Designing an antibody Fv against a Bacteroidaceae N-acetyltransferase

The target is an N-acetyltransferase from Bacteroidaceae: MNPKVLKSNNNYPFKNFSGTVWYVAMGDGDISGFMPLKRNNTGFHIDNYYISDDDPSVIDSLLDSLTEAMNNGKFSLTALVHKRHVRDFRRNHFNTTIELSEYDMMQYAPVGYE

The starting Fv, with VH and VL each numbered sequentially, is: VH: QVQLVQSGAEVKKPGASVKVSCKASGYTFTDHFIHWVRQAPGQGLEWMGYIDPEDGATKYAQNFQDRVTMTRDTSISTAYMELSRLRSDDTAVYYCARLIDIPHLVDVFAYWGQGTTVTVSS VL: DIVMSQSPSSLSASVGDRVTITCKSSQSLYEEYLDINMLAWYQQKPGKSPKLLIYWGSTLQSGVPDRFSGSGSGTDFTLTISSLQPEDFATYYCQQLRLPLTFGQGTKLEIK

Backbone model:
């Protein structure tokens, strides 16, 4: 199910046969986080992500790579974000669109893009 | 197996406060929010709010905002709901509840305490 | 707040009957990005806590008999019991899944 996973703080995408692109962060030879990027009718969305120890620097690294790709392609990007990470996603220009209890649905709103 | 065990029934006079406990077991207490839901006799279910056991953050339903306090003690895996300035229409069964374990995560309650009956009468 | 309306308020039926209960919301419960309906159904027997039957509008909870099913989308939802059993005597509630959480007023199912 998970094809070869590319790694680095530059987060190299890997596309499996289903068309899902995975962004992966590595630390000291281990996976420190990942974000699956799924295509939908309106653009892309993130769910079922993992961040080791809720490390905000891992979140920042992954989202920097993902949002750069979205900006370049002018795609919409949404995420289902655990409340513990909402502040970190908001720092990366995501805004809550639907409030749930343990999660928020959030949408990326690029700063300075038209 | 996830279990939520609540404190016993309470009889209170109008104007008093009640504090109901909910002891969790079978999972890591700080990984899931505890919600509180009440049910007046012969009535439906009314959501009261939640607490995040990790940091103690709460959200209360508007109707309870000025009378409810939710707390927890992580050392004994226990959540508490305190309702103050009790009125006769606060007579109800009070439940604690936890969400289903499914990733993609929606606010559905798979795990419920057995309920605590609070009776408010003169 | 999203208002949830159930019908009927009560219902009598015989063992073996097909039973339907409806739930309407004041706003659409369809979530486009997840492709789910943000609605759940619960069963509650007298003196007991509620039991989750169905979530996401139509997904059956583990351990729930397959005679229970959920259908509908958007604002209109249906819980169906395909062949009523004696143990299905209960009150049924729908719940919408956005904060603040709200429930339907309930449908009491009585077995003749």
């Amino acid at each position: 199910m998970n094809p070869k996973v590319l790694k680095s703080n530059n987060n190299y995408p890997f596309k499996n046969f289903s068309g899902t692109v995975w962004y992966v962060a590595m630390g000291d030879g281990d996976i420190s986080g990942f974000m699956p990027l799924k295509r939908n009718n309106t653009g892309f969305h993130i769910d079922n992500y993992y961040i080791s120890d809720d490390d905000p620097s891992v979140i920042d690294s992954l989202l920097d790579s993902l949002t750069e790709a979205m900006n370049n392609g002018k795609f919409s990007l949404t995420a289902l974000v655990h409340k513990r990470h909402v502040r970190d996603f908001r720092r990366n220009h995501f805004n809550t669109t639907i409030e749930l209890s343990e999660y928020d649905m959030m949408q990326y709103a690029p700063v300075g893009y038209e | 197996q996830v279990q939520l065990v609540q404190s016993g029934a309470e009889v209170k006079k109008p104007g008093a406060s009640v504090k109901v406990s909910c002891k969790a077991s079978g999972y890591t207490f700080t990984d899931h929010f505890i919600h509180w839901v009440r049910q007046a006799p012969g009535q439906g279910l009314e959501w009261m709010g939640y607490i995040d056991p990790e940091d103690g953050a709460t959200k209360y339903a508007q109707n309870f905002q000025d009378r409810v306090t939710m707390t927890r003690d992580t050392s004994i895996s226990t959540a508490y709901m305190e309702l103050s300035r009790l009125r006769s229409d606060d007579t109800a069964v009070y439940y604690c509840a936890r969400l289903i374990d499914i990733p993609h995560l929606v606010d559905v309650f798979a795990y419920w305490g057995q309920g605590t009956t609070v009776t408010v009468s003169s | 707040d999203i208002v949830m309306s159930q019908s009927p308020s009560s219902l009598s039926a015989s063992v073996g009957d097909r039973v339907t209960i409806t739930c309407k919301s004041s706003q659409s419960l369809y979530e486009e990005y997840l492709d789910i309906n943000m609605l759940a159904w619960y069963q509650q027997k007298p003196g007991k806590s509620p039991k989750l039957l169905i979530y996401w509008g139509s997904t059956l909870q583990s351990g729930v008999p397959d005679r229970f099913s959920g259908s509908g989308s958007g604002t209109d939802f249906t819980l169906t019991i395909s062949s009523l059993q004696p143990e299905d005597f209960a009150t049924y509630y729908c719940q919408q899944l956005r904060l603040p959480l709200t429930f339907g007023q309930g449908t009491k199912l009585e077995i003749k």

Every structure here is computed, and every binding outcome is inferred from those models rather than measured.

1. Is the VH F33Y variant predicted to bind more strongly or more weakly than the starting design? More weakly. Phe33 in CDR-H1 rests against target Lys83, Ser101 and Glu102, and its backbone hydrogen-bonds to Glu102. Tyrosine adds only a hydroxyl, but the variant cannot be placed reliably on the target, so the cause is unclear. Phenylalanine stays.

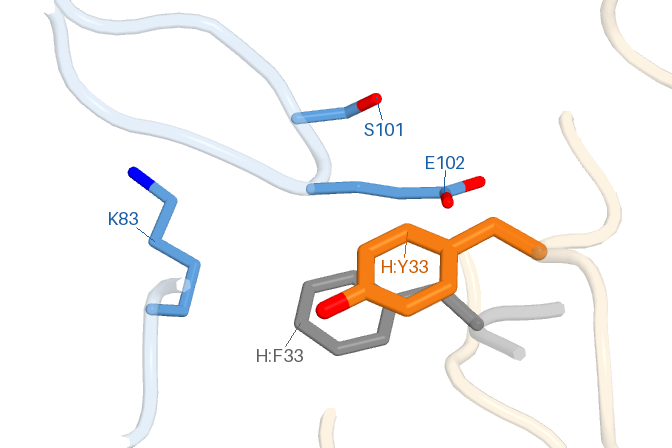
VH F33Y, with the old side chain in gray, the new one in orange, and target Lys83, Ser101 and Glu102 in blue. Here and below, any dashes link polar atoms that lie close in one sampled model; a bond that most other predictions lack is treated as absent in the text.

2. If VL L99W were made, would predicted binding suffer? Yes, it would. Leu99 in CDR-L3 lies along target Glu99, Leu100 and Ser101, sharing a backbone hydrogen bond with Glu99. Tryptophan may be too bulky here, though its model is too uncertain to confirm that. The mutation is dropped.

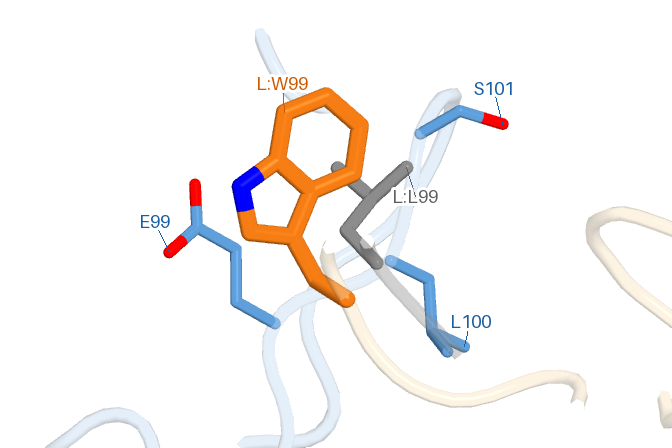
VL L99W beside target Glu99, Leu100 and Ser101.

3. True or false: VH D31N changes predicted binding very little? True. Aspartate and asparagine alike only graze target Glu102 from CDR-H1, probably too lightly for the charge to matter. The starting design stands.

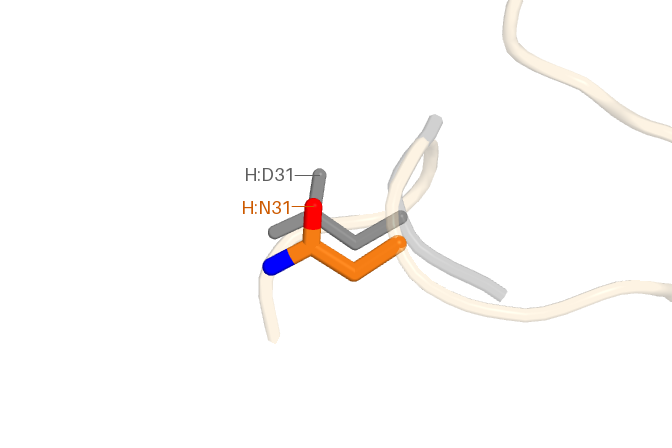
VH D31N, with no target residue near enough to draw.

4. Does VH L105G sacrifice predicted binding strength? No, strength improves, and this becomes the best design so far. Leu105 in CDR-H3 leans on target Tyr103, whereas glycine only brushes Tyr103 and Leu80. Meanwhile, VH His32 gains a hydrogen bond to target Glu102. Removing the side chain may let the loops settle more favorably.

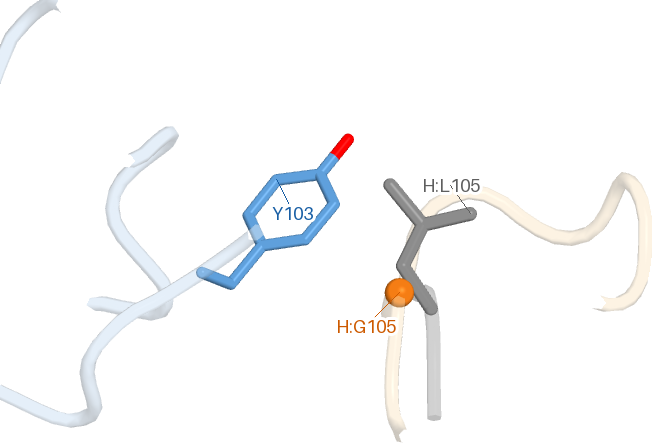
VH L105G next to target Tyr103.

5. Would VL L99N be a gain or a loss for modelled binding? Neither, so leucine stays. The polar asparagine gives up packing against target Glu99, Leu100 and Ser101, hardly reaching even Glu99. The salt bridge from VH Lys59 to target Glu99 also goes, as does the contact between VL Arg98 and target Ile98. The contacts do not explain why this costs so little.

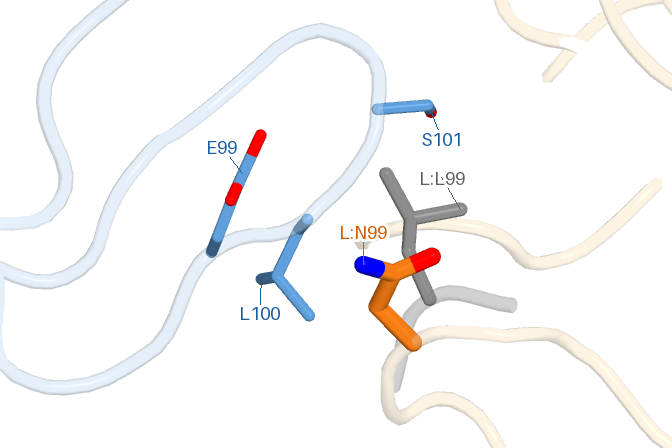
VL L99N alongside target Glu99, Leu100 and Ser101.

6. Is predicted affinity lower or higher after VH D107G? It is essentially the same. Asp107 in CDR-H3 touches target Leu100 and hydrogen-bonds to both the backbone and side chain of Ser101. Glycine holds that serine through its own backbone. VH His32 and His35 lose hydrogen bonds, but new packing by VH Phe33, His35 and Tyr50 may compensate. Aspartate is retained.

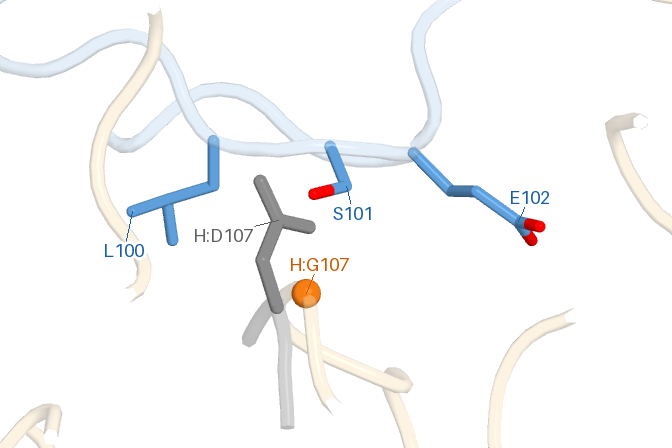
VH D107G with target Leu100, Ser101 and Glu102.

7. Is the VL Y33W variant expected to be a stronger or weaker binder than the best design so far? Neither, it is about on par. Tyr33 in CDR-L1 sits against target Thr42 and Thr78, while the larger tryptophan covers Asn40, Gly43, His45 and Thr78. The wider footprint brings no evident advantage, and tyrosine stays.

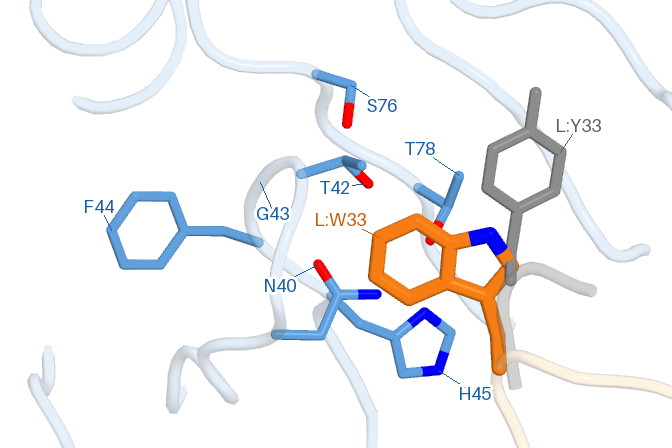
VL Y33W among target residues including Asn40, Thr42, His45 and Thr78.

8. If VH L99R were made, would computed binding suffer? No, it would improve, and the mutation is carried forward. Both side chains pack against target Glu102 from CDR-H3. Arginine's positive charge plausibly suits this acidic neighbor better, although the model shows no salt bridge.

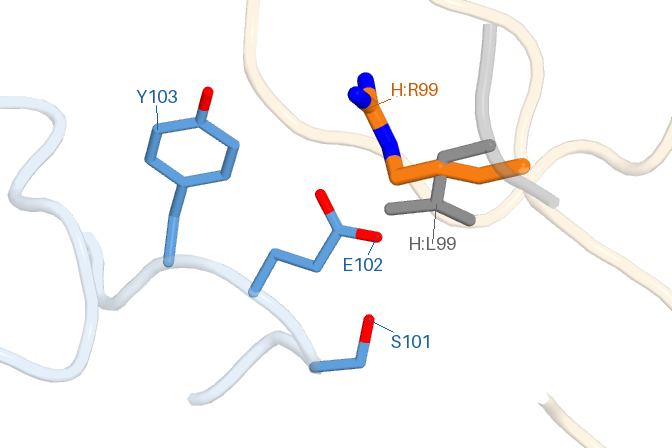
VH L99R near target Ser101, Glu102 and Tyr103.

9. True or false: VH F33R makes little difference to predicted binding? False, binding deteriorates sharply. Phe33's contacts with target Ser101 and Glu102 vanish. Arginine forms salt bridges with target Glu99 and Asp104 but approaches the positive Lys83 and Arg90, while VH Lys59 loses its salt bridge and VH His104 its hydrogen bond to target Asp47. Losing the ring probably hurts, perhaps compounded by repulsion. Phenylalanine stays.

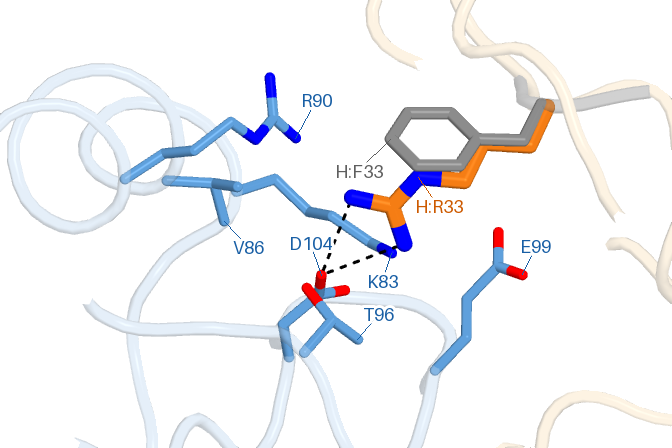
VH F33R, with the old binder laid onto the new pose, near target Lys83, Arg90, Glu99 and Asp104.

10. Does VL L34G sacrifice modelled binding strength? Yes, so it is set aside. Leu34 in CDR-L1 nestles against target His45 and Met105, and glycine leaves only a faint touch on His45. Leucine's nonpolar bulk seems to earn its place here.

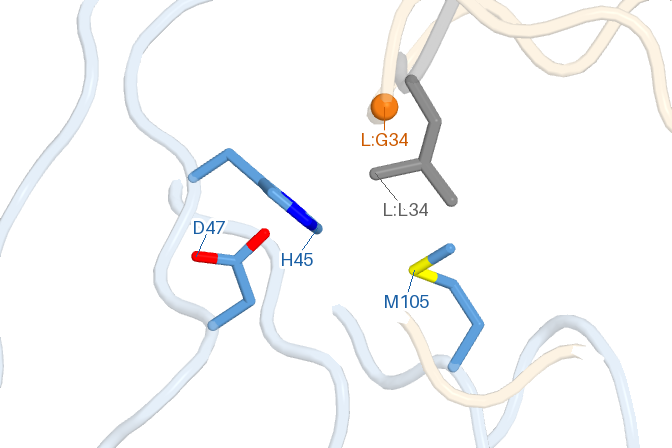
VL L34G facing target His45, Asp47 and Met105.

11. Would VL R98I be a gain or a loss for predicted binding? Neither one. Both residues press against target Ile98, suggesting that this CDR-L3 contact depends on hydrocarbon packing more than charge. VL Leu99 regains its backbone hydrogen bond with target Glu99, with no net benefit, so arginine remains.

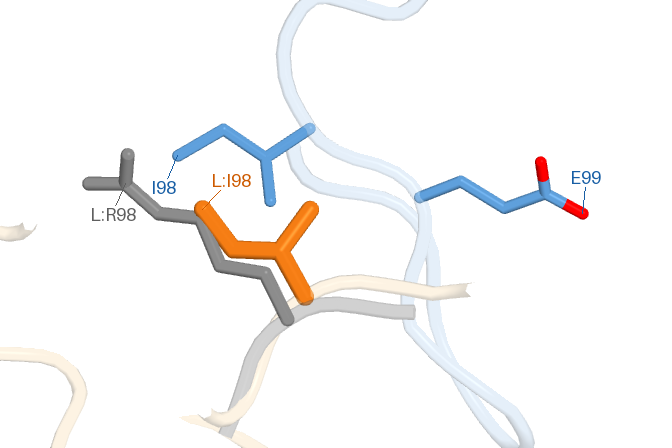
VL R98I beside target Ile98 and Glu99.

12. Is computed affinity lower or higher after VH K59R? Neither, it is much the same. Lys59 in CDR-H2 forms a salt bridge with target Glu99, and arginine reproduces it. Either positive side chain appears to serve, and lysine is kept.

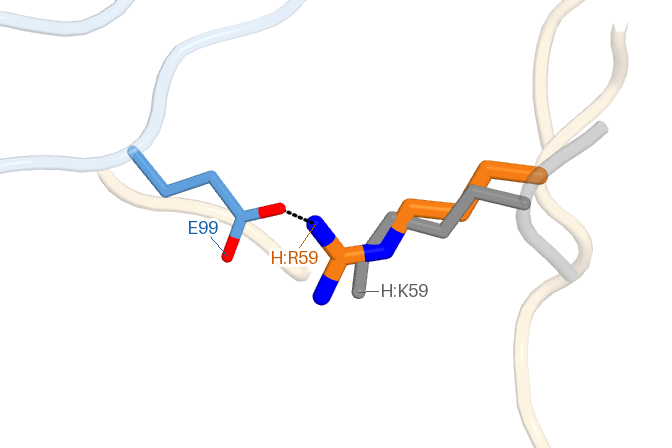
VH K59R opposite target Glu99.

13. Is the VH F33Q variant predicted to be stronger or weaker than the best design so far? Much weaker, and it is dropped. Glutamine preserves the contacts with target Ser101 and Glu102 and even adds hydrogen bonds to Ser101, so the contacts alone do not account for the loss. Together with rounds 1 and 9, this suggests a preference for a wholly nonpolar ring.

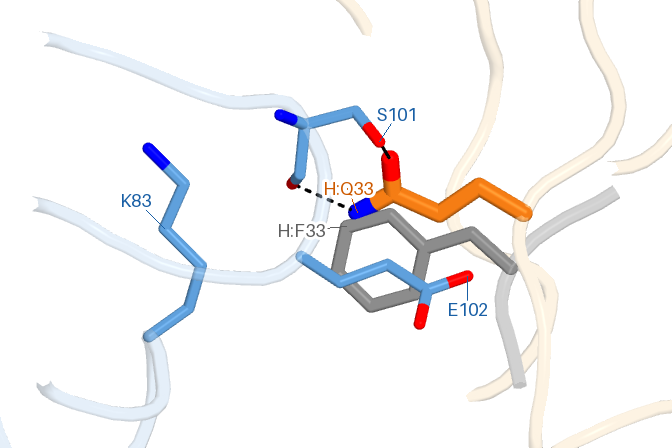
VH F33Q with target Lys83, Ser101 and Glu102.

14. If VL L99V were made, would predicted binding suffer? No, it would improve, giving a new best design so far. Valine keeps leucine's packing against target Glu99 and Leu100 and restores the backbone hydrogen bond with Glu99. VH Lys59 also packs against that glutamate, though VH His104 loses its bond to target Asp47. Since the backbone bond returns without benefit in round 11, valine's compact shape probably contributes.

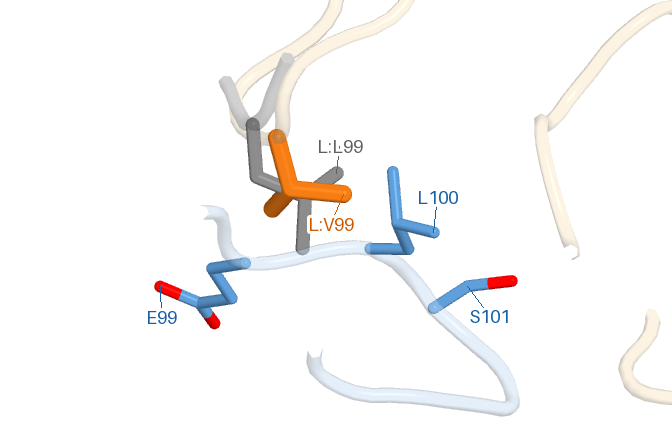
VL L99V, with the old binder laid onto the new pose, beside target Glu99, Leu100 and Ser101.

15. True or false: VL Y33N leaves modelled binding nearly unchanged? True. Tyr33 now touches target Thr42, Thr78 and Gln107 and hydrogen-bonds to Gln107, while the smaller asparagine reaches only Thr78. As in round 7, the position seems tolerant. Tyrosine stays.

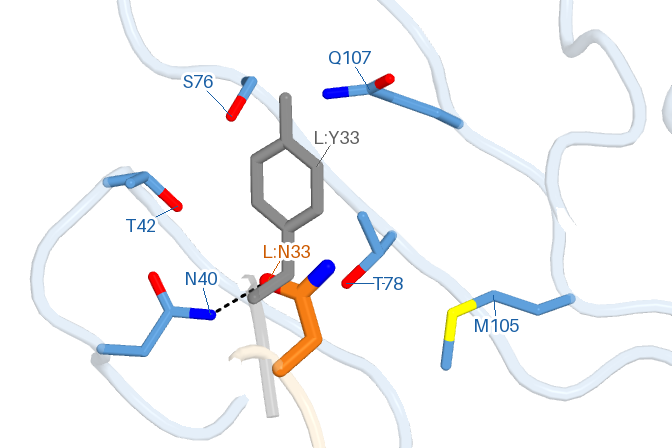
VL Y33N among target residues including Thr42, Thr78 and Gln107.

16. Does VH D107G, tried again on the best design so far, sacrifice predicted strength? Yes, this time it does. A backbone hydrogen bond again replaces aspartate's hold on target Ser101, but now the binder shifts. VH His32 loses target Glu102 and VH Phe33 loses Ser101, apparently outweighing gains that include a salt bridge from VH Arg99 to target Glu102. The mutations kept since round 6 may make Asp107 more important, and it stays.

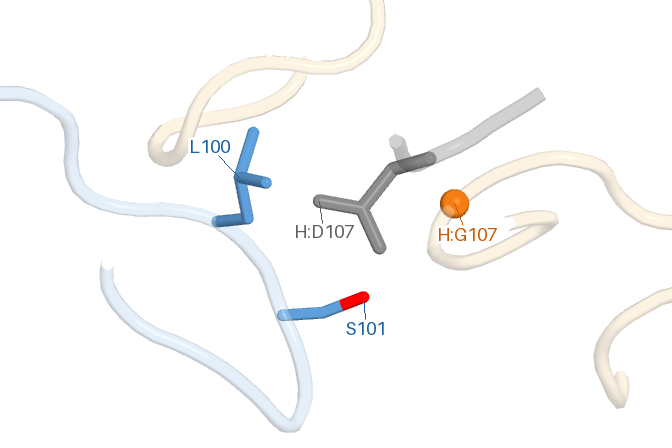
VH D107G next to target Leu100 and Ser101.

17. Would VL M38E be a gain or a loss for predicted binding? A large loss, so methionine remains. Met38 in CDR-L1 packs against target Ile98, whereas glutamate scarcely reaches Leu100. A charge is probably costly beside these nonpolar residues. VH Asp107 also gains a hydrogen bond to the backbone of target Glu102, but their negative charges come close, and VH His32 and Lys59 lose packing.

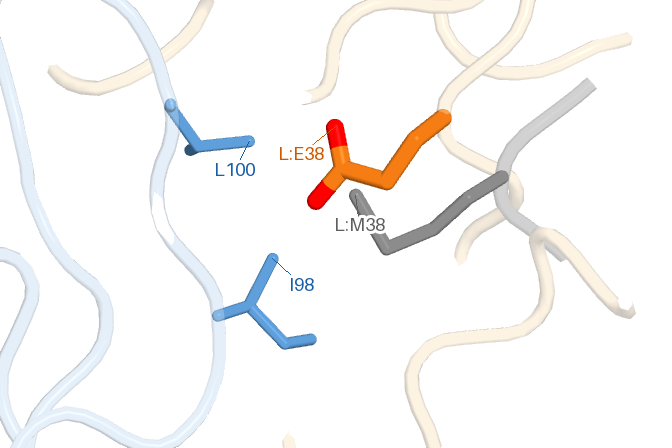
VL M38E near target Ile98 and Leu100.

The best design overall carries VH L105G, VH L99R and VL L99V, and is predicted to bind far better than the start, with a confidently modelled interface: VH: QVQLVQSGAEVKKPGASVKVSCKASGYTFTDHFIHWVRQAPGQGLEWMGYIDPEDGATKYAQNFQDRVTMTRDTSISTAYMELSRLRSDDTAVYYCARRIDIPHGVDVFAYWGQGTTVTVSS VL: DIVMSQSPSSLSASVGDRVTITCKSSQSLYEEYLDINMLAWYQQKPGKSPKLLIYWGSTLQSGVPDRFSGSGSGTDFTLTISSLQPEDFATYYCQQLRVPLTFGQGTKLEIK

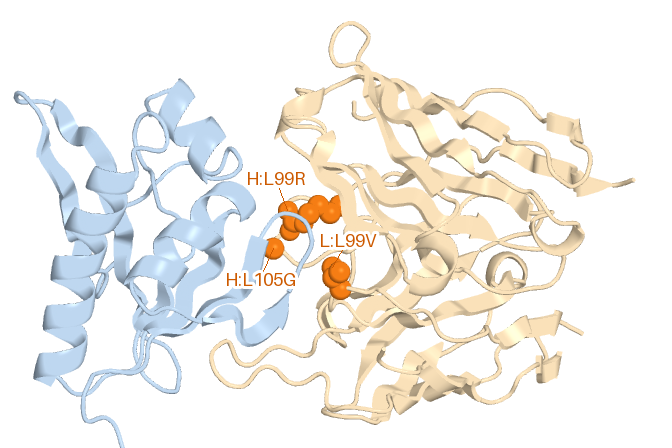
The final complex, with the target in pale blue, the binder in pale orange and the side chains that differ from the start as orange spheres.

The predictions favor a binder built around the target stretch from Ile98 to Glu102. At its polar end, they favor phenylalanine at VH 33 against target Ser101 and Glu102, and arginine at VH 99 beside Glu102. VH His35 and Asp107 supply hydrogen bonds to the serine, and VH His32 to the glutamate. Glycine is preferred over leucine at VH 105, despite making less contact.

Along the target strand, the models favor a compact valine at VL 99, paired backbone to backbone with target Glu99, while either lysine or arginine at VH 59 meets that residue's charge. Nonpolar side chains suit VL Met38, against target Ile98, and VL Leu34, against target His45 and Met105. VH 31, VL 33 and VL 98 tolerate the replacements tried.

The changes to avoid, by these predictions, are added polarity or charge at VH 33, tryptophan's bulk at VL 99, a negative charge at VL 38, and glycine at VL 34 or, in the final design, at VH 107.